Target: Lipoprotein with Yx(FWY)xxD motif, possibly a single domain of it

Target sequence: MALALGLVAPSAFAPSAFAQGAMPAKTGQSAGGPVLTDSKGMTLYVFDRDSGGKSACNGQCATNWPPLMAPAGAKAMGDYTVVTRDDGTMQWAYKGKPLYGWAKDGKPGDTTGDGVNNVWHVARP

Starting minibinder: MLKELVEMYWDSIIANIVDEEDIEKNADYYVKEAIKKGLIPLSEEEREEIKRELKKILKFILKELKNGKFDEEKIWEYIDVASERLR

Backbone model:
Amino acid sequence: MALALGLVAPSAFAPSAFAQGAMPAKTGQSAGGPVLTDSKGMTLYVFDRDSGGKSACNGQCATNWPPLMAPAGAKAMGDYTVVTRDDGTMQWAYKGKPLYGWAKDGKPGDTTGDGVNNVWHVARP
Amino acid sequence: MLKELVEMYWDSIIANIVDEEDIEKNADYYVKEAIKKGLIPLSEEEREEIKRELKKILKFILKELKNGKFDEEKIWEYIDVASERLR
């Protein structure tokens, strides 16, 4: 005698085969809501003057706003694409916008680069 | 020459001039890059003069950005005057 209460269906709920693995950025939390972060949880930013999949923040600019570096030969992954920087190194872009850190952020959750010179903005998922 | 240098690096300048410390670092960088491109085939004395004038321009830009009244026409008028003094 098997009293199977038919309210417990076999789980067709399987973890997605597309679970997050080596994604270029993560989603983190900030006081202003979710933001993209690097692997260390530090907030990422976009620059209004970047266009055409090209970074305008080179040289000394990149010292203050370090690009989110992509490894050589990296391929597009979902909304993430790769842009080639002026020096030949590669940078991740999200929905066509190159991604950067901010050297003056001190810890995960900091968003002190948001609004700088009215041209820098947190990157949001 | 000075105007051409600022035009070349305009987007980087507005991205990165955040405080007084940035001014010296950026002026050094832009002068060094202009030398590599042959835009400043100058004596060390002339390079220092260009750097001094560039720093004045960057300080003016920083002031305008901090005031929240970024008037690009006003800034380029300032740059034009500075460039004419060197030429």

Every structure and outcome here is a computational prediction, not a measurement.

## Round 1

If we introduce D19N+L65K, should we expect the binder to improve?

Result: No, expect a steep decline, and the starting design remains the baseline. The binder's loop residue Asp19 forms a salt bridge with target Lys104, while Leu65 in helix 3 rests against target Asn117. The variant cannot be placed reliably on the target. Removing one charge and adding another at a packing site could each contribute.

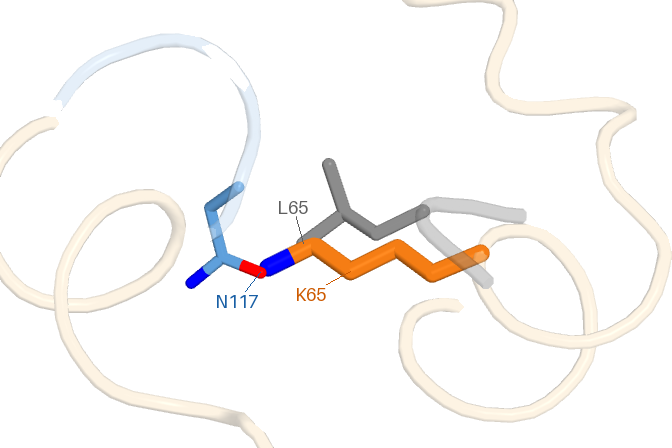
L65K beside target Asn117, with the old side chain gray, the new one orange and target residues blue. Here and below, any dashes link polar atoms that lie close in one sampled model; the text counts only contacts that most of the models share.

## Round 2

Claim: N26G+I75M is predicted to bind better than the baseline. Agree or disagree?

Result: Agree, and both substitutions carry forward. Binder Asn26 in helix 2 lies against target Gln60, which glycine only grazes. Position 75 in helix 4 makes no lasting target contact as either residue. Elsewhere, binder Asn16 shifts its packing from target Asn64 to Gln60, binder Glu72 gains a salt bridge with target Arg49, and the backbone of binder Gly68 hydrogen-bonds to target Asn118. The binder may settle more snugly, though neither substitution can be credited alone.

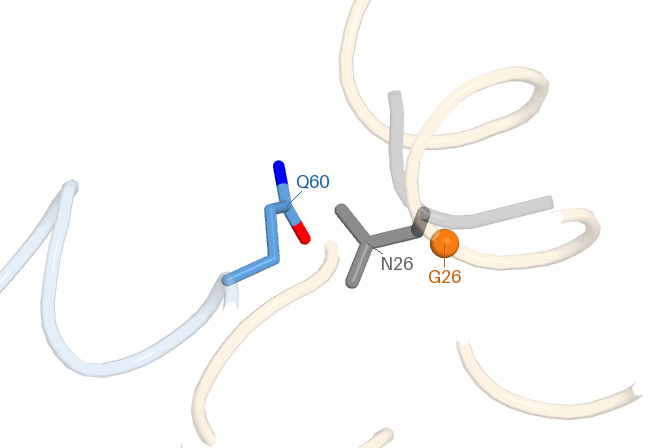
N26G beside target Gln60.

## Round 3

Does W10Q+E72D make the binder stick better in the model?

Result: No, predicted binding worsens. Binder position 10 in helix 1 only brushes target Arg49 before and after, and Asp72 keeps the salt bridge to that arginine. However, binder Asp22 loses its hydrogen bond to target Asn64, and the backbone bond to target Asn118 passes from binder Gly68 to Leu65. A shorter acid or the missing tryptophan may shift the fit.

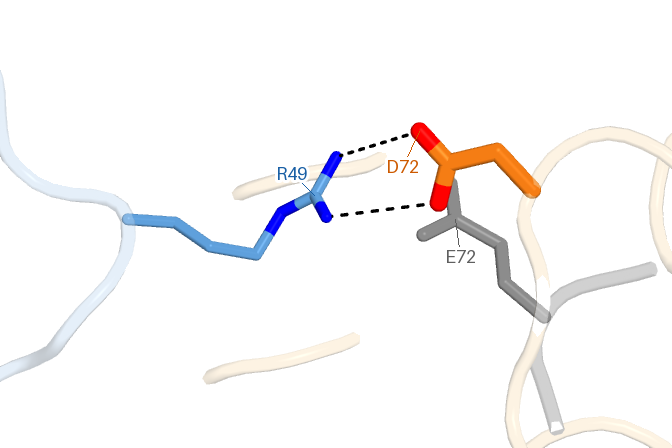
E72D beside target Arg49.

## Round 4

Should we expect an improvement from D22K+L65V?

Result: No, expect a large decline. In the baseline, binder Asp22 in helix 2 hydrogen-bonds to target Asn64, and binder Leu65 meets target Asn117. The variant has no dependable docking arrangement. Lysine cannot accept a hydrogen bond as aspartate does, and valine has less reach than leucine, so either could be responsible.

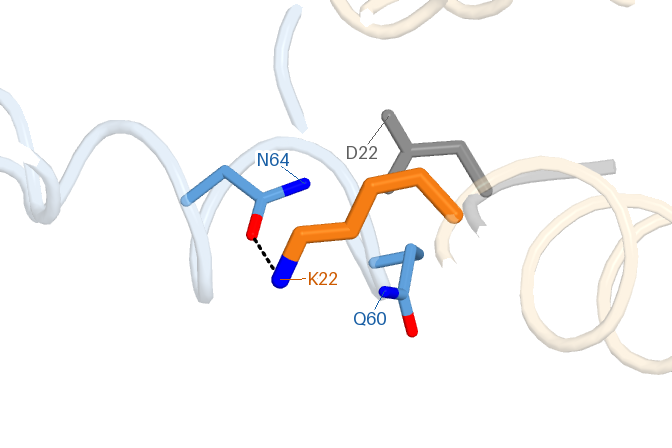
D22K with target Gln60 and Asn64.

## Round 5

Claim: I14V+Y29F beats the baseline in predicted binding. Agree or disagree?

Result: Disagree; it is predicted to bind far worse. Binder Ile14 in helix 1 sits against target Phe47 and Val119, with its backbone bonded to target Asn117. Binder Tyr29 in helix 2 covers target Gly59. The substitutions trim only a methyl group and a hydroxyl, yet the modelled placement becomes uncertain. Looser hydrophobic packing at 14 is one possibility, but the old contacts do not settle the cause.

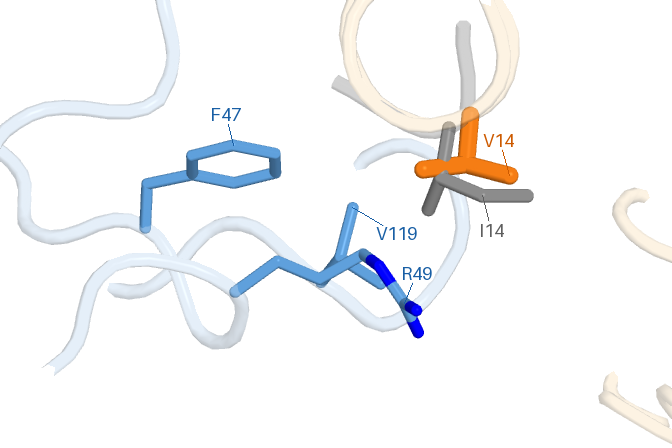
I14V with target Phe47, Arg49 and Val119.

## Round 6

Does N16L tighten predicted binding?

Result: No, it makes predicted binding much worse. Binder Asn16 in helix 1 nestles against target Gln60 and Cys61, hydrogen-bonding to the Cys61 backbone and to target Asn64. With leucine, no trustworthy complex emerges. The two side chains are similar in size, but leucine's cannot form hydrogen bonds, which suggests that this site needs the polar amide.

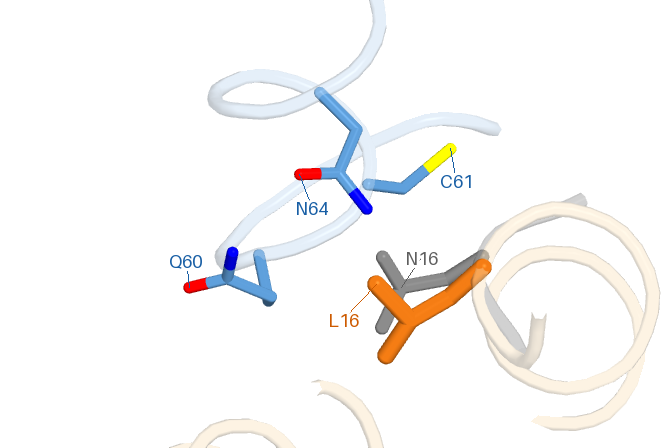
N16L with target Gln60, Cys61 and Asn64.

## Round 7

If we introduce Y29E, should we expect the binder to improve?

Result: No, expect a decline. Binder Tyr29 lies over target Gly59. Glutamate keeps that contact, reaches target Gln60 and hydrogen-bonds to its backbone, so the contacts alone do not explain the loss. Perhaps the tyrosine covers this exposed backbone better than a flexible acid that must shed water to bind.

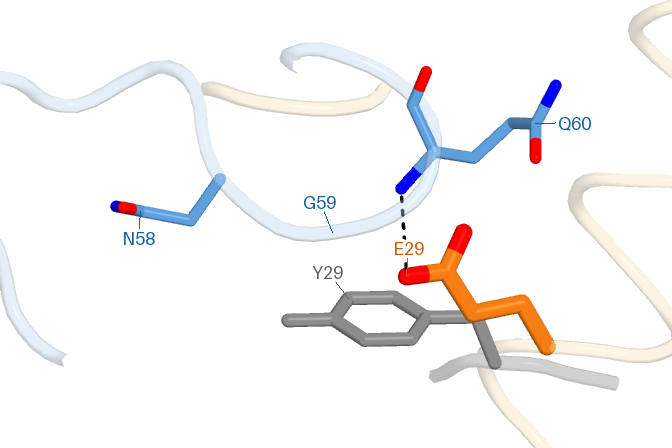
Y29E with target Asn58, Gly59 and Gln60.

## Round 8

Claim: L65K alone is predicted to outperform the baseline. Agree or disagree?

Result: Disagree; predicted binding is far worse. Binder Leu65 leans on target Asn117, whereas the lysine variant finds no convincing position on the target. This substitution is damaging without D19N and could account for round 1, although the baseline has since changed. A charged tip probably suits this packing site poorly.

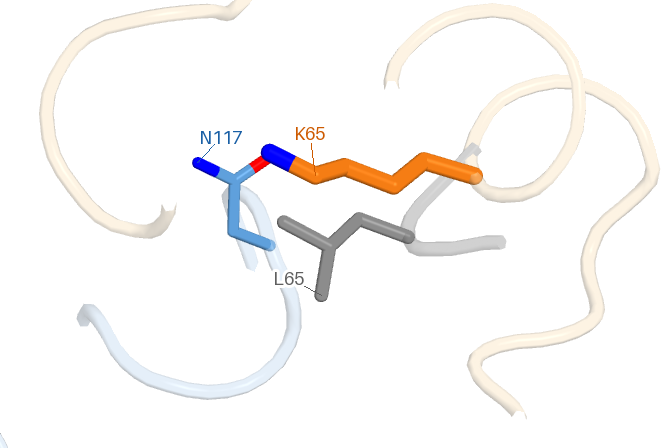
L65K beside target Asn117.

## Round 9

Does D22I help the binder hold the target in the model?

Result: No, predicted binding falls sharply. Binder Asp22 hydrogen-bonds to target Asn64, while isoleucine merely skims Asn64 and target Lys104. Binder Lys25 loses contact with target Gln60, and binder Gly68 loses its bond to target Asn118. New packing of binder Asp11 against target Ala56, and binder Asn16 against Asn64, does not compensate. Together with round 4, this suggests that position 22 needs a hydrogen-bond acceptor.

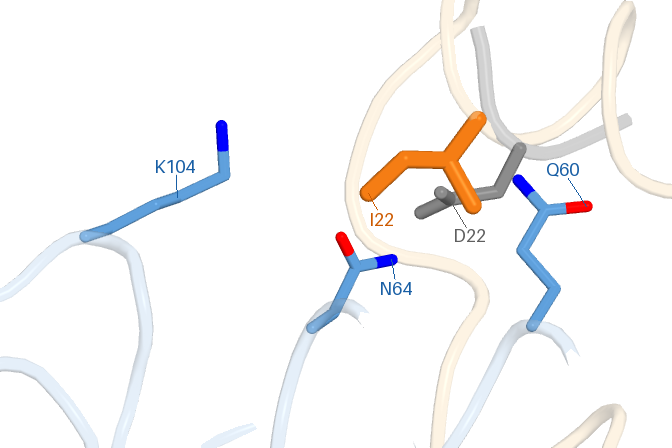
D22I with target Gln60, Asn64 and Lys104.

## Round 10

Should we expect D11R+Y29F to improve the binder?

Result: No, expect a severe decline. Binder Asp11 in helix 1 lies against target Arg49 and forms a salt bridge with it, while binder Tyr29 covers target Gly59. The variant's placement is unresolved. Arginine facing arginine would turn attraction into repulsion, a plausible cause, but Y29F also appears in round 5 and cannot be cleared.

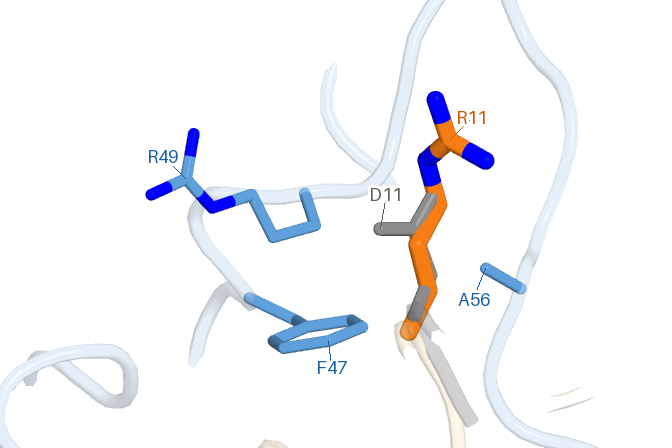
D11R with target Phe47, Arg49 and Ala56.

## Round 11

Claim: A15V+E72D is a better predicted binder than the baseline. Agree or disagree?

Result: Disagree; it is predicted to bind much worse. Binder Ala15 in helix 1 tucks against target Phe47 and Trp120, and its backbone hydrogen-bonds to target Trp65 and Trp120. Binder Glu72 pairs with target Arg49. The variant yields no reliable complex. Valine's branch may crowd the aromatic pocket, though the shorter acid at 72 could contribute.

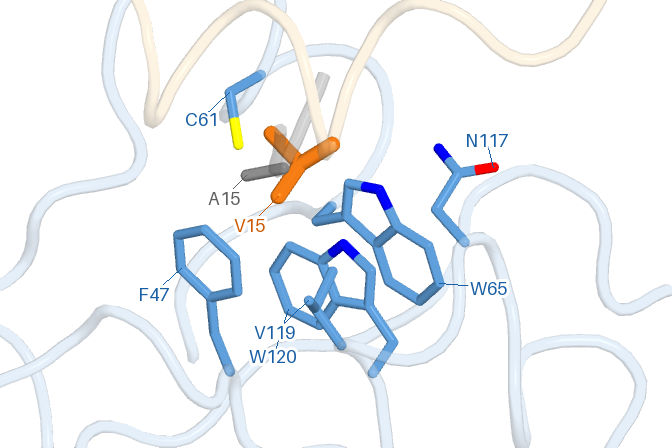
A15V with target Phe47, Cys61, Trp65, Asn117, Val119 and Trp120.

## Round 12

Does F60K+I61V make the binder stick better in the model?

Result: Yes, predicted binding improves, and this variant becomes the baseline. Binder positions 60 and 61 lie in helix 3 and make no sustained target contact before or after. The backbone bond from binder Gly68 to target Asn118 actually disappears, so the contacts do not explain the gain. An indirect effect on how the binder's helices fit together is possible.

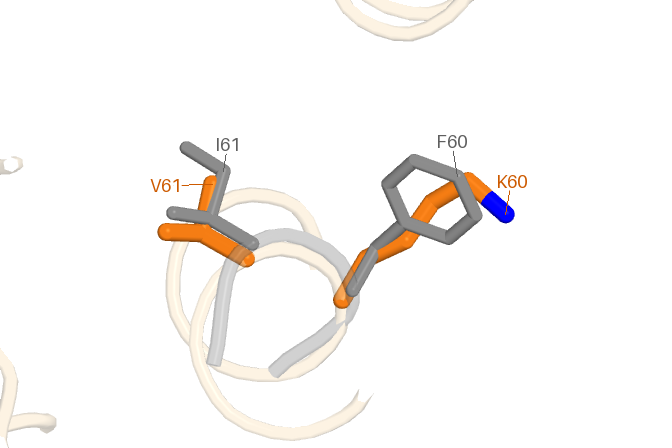
F60K+I61V, with no target residue close enough to be drawn.

## Round 13

If we introduce D11Q+L65T, should we expect an improvement?

Result: No, expect a large decline. Binder Asp11 touches target Phe47 and forms its salt bridge with target Arg49, while binder Leu65 meets target Asn117. The variant cannot be docked with any certainty. Glutamine removes the negative charge and threonine offers less nonpolar surface, so either or both may matter.

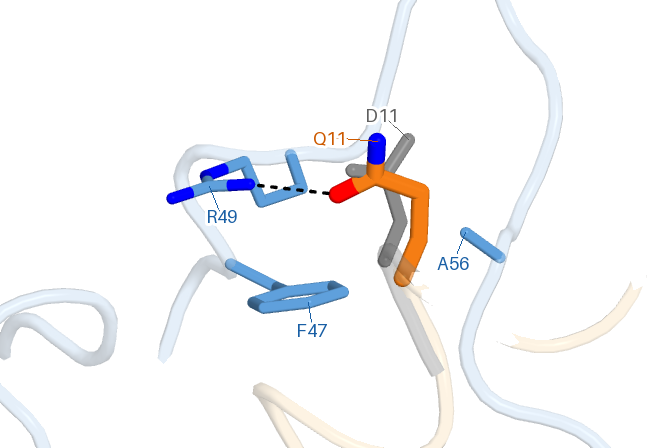
D11Q with target Phe47, Arg49 and Ala56.

## Round 14

Claim: A15Y+V18F is predicted to bind better than the baseline. Agree or disagree?

Result: Disagree; predicted binding is worse. Binder Tyr15 gives up alanine's contacts with target Phe47, Trp65 and Trp120, instead hydrogen-bonding to target Arg49 and Asn117 and touching target Val119. In the binder's loop, Phe18 keeps valine's contacts with target Trp102 and Val116 and adds target Asn64.

Binder Ser12 gains bonds to the target backbone at Ala56 and Asn58, and binder Asn16 gains one to target Trp65. However, binder Ile14 loses its hold on target Arg49, Asn117 and Val119. Tyrosine seems to be accommodated by shifting helix 1 into a less favorable fit, although Phe18 may share responsibility.

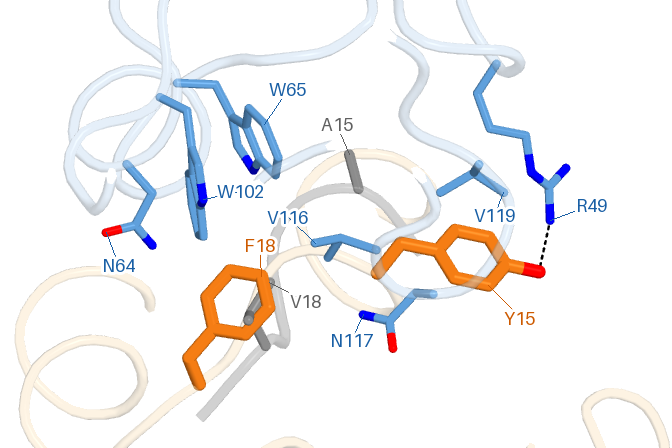
A15Y+V18F with target Arg49, Asn64, Trp65, Trp102, Val116, Asn117 and Val119.

## Round 15

Does S12Y strengthen predicted binding?

Result: No, predicted binding is far worse. Binder Ser12 in helix 1 makes only glancing contact with target Ala56 and Cys61, and the tyrosine variant has no credible placement. A light contact need not mean spare room: the ring probably cannot fit where the helix approaches the target.

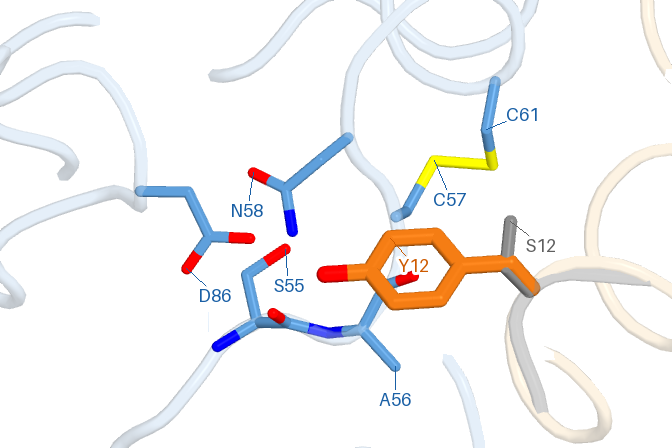
S12Y laid onto the earlier design's pose, with target Ser55, Ala56, Cys57, Asn58, Cys61 and Asp86.

## Round 16

Should we expect the binder to improve with D19N+L65M?

Result: No, expect a steep decline. Binder Met65 preserves leucine's contact with target Asn117, but binder Asn19 loses the salt bridge to target Lys104 and scarcely reaches it. Binder Asn16 also loses a backbone bond to target Asn64. The missing charge is the more visible explanation, though methionine's effect is not isolated.

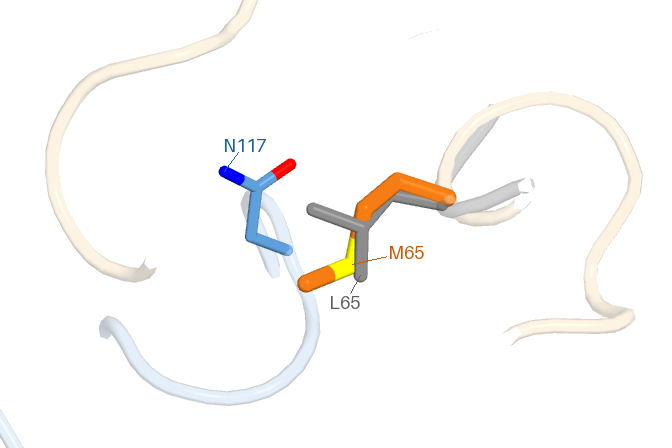
L65M beside target Asn117.

## Round 17

Claim: L65F is predicted to bind better than the baseline. Agree or disagree?

Result: Agree, and the substitution is kept. Binder Phe65 rests against target Asn117 just as leucine does, with no new partner. Its broad, rigid ring may cover the flat amide more fully. That reading fits the poor showing of variants carrying lysine, valine, threonine or methionine here, although only lysine is tried alone.

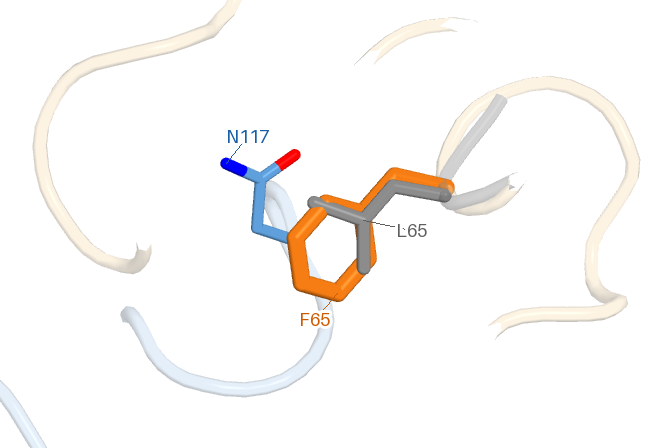
L65F beside target Asn117.

## The resulting design

The best design carries N26G+I75M+F60K+I61V+L65F. It is predicted to bind far better than the start, with a confidently modelled interface.

Final sequence: MLKELVEMYWDSIIANIVDEEDIEKGADYYVKEAIKKGLIPLSEEEREEIKRELKKILKKVLKEFKNGKFDEEKMWEYIDVASERLR

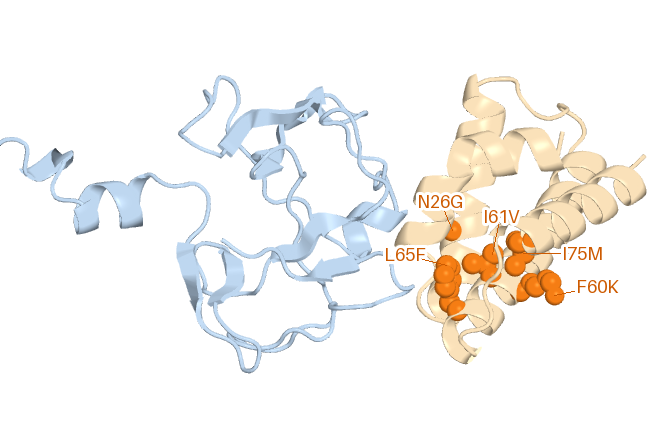
The whole final complex, with the target pale blue, the binder pale orange and side chains that differ from the start as orange spheres.

## What the predictions favor

The predictions favor keeping the end of binder helix 1 and its following loop intact. Ala15 fits against target Phe47 and Trp120, Ile14 against target Val119, and Val18 against target Trp102 and Val116. The backbones of binder Ile14 and Ile17 bond to target Asn117, and that of Ala15 to target Trp65 and Trp120. Position 12 appears to need a small side chain, as may position 15.

Around this core, the models favor polar partners for target Gln60 and Asn64, supplied by binder Asn16 and Asp22. They also favor acids facing the target's positive charges: binder Asp11 and Glu72 at Arg49, and binder Asp19 at Lys104. Evidence for these salt-bridge positions comes only from paired substitutions.

Aromatic rings are favored at binder position 65, against target Asn117, and tyrosine is favored over glutamate at binder position 29, over target Gly59. The clearest things to avoid are bulk at binder position 12, nonpolar replacements at 16 or 22, and lysine at 65. Added contacts do not guarantee better predicted binding, while substitutions away from the interface can improve it.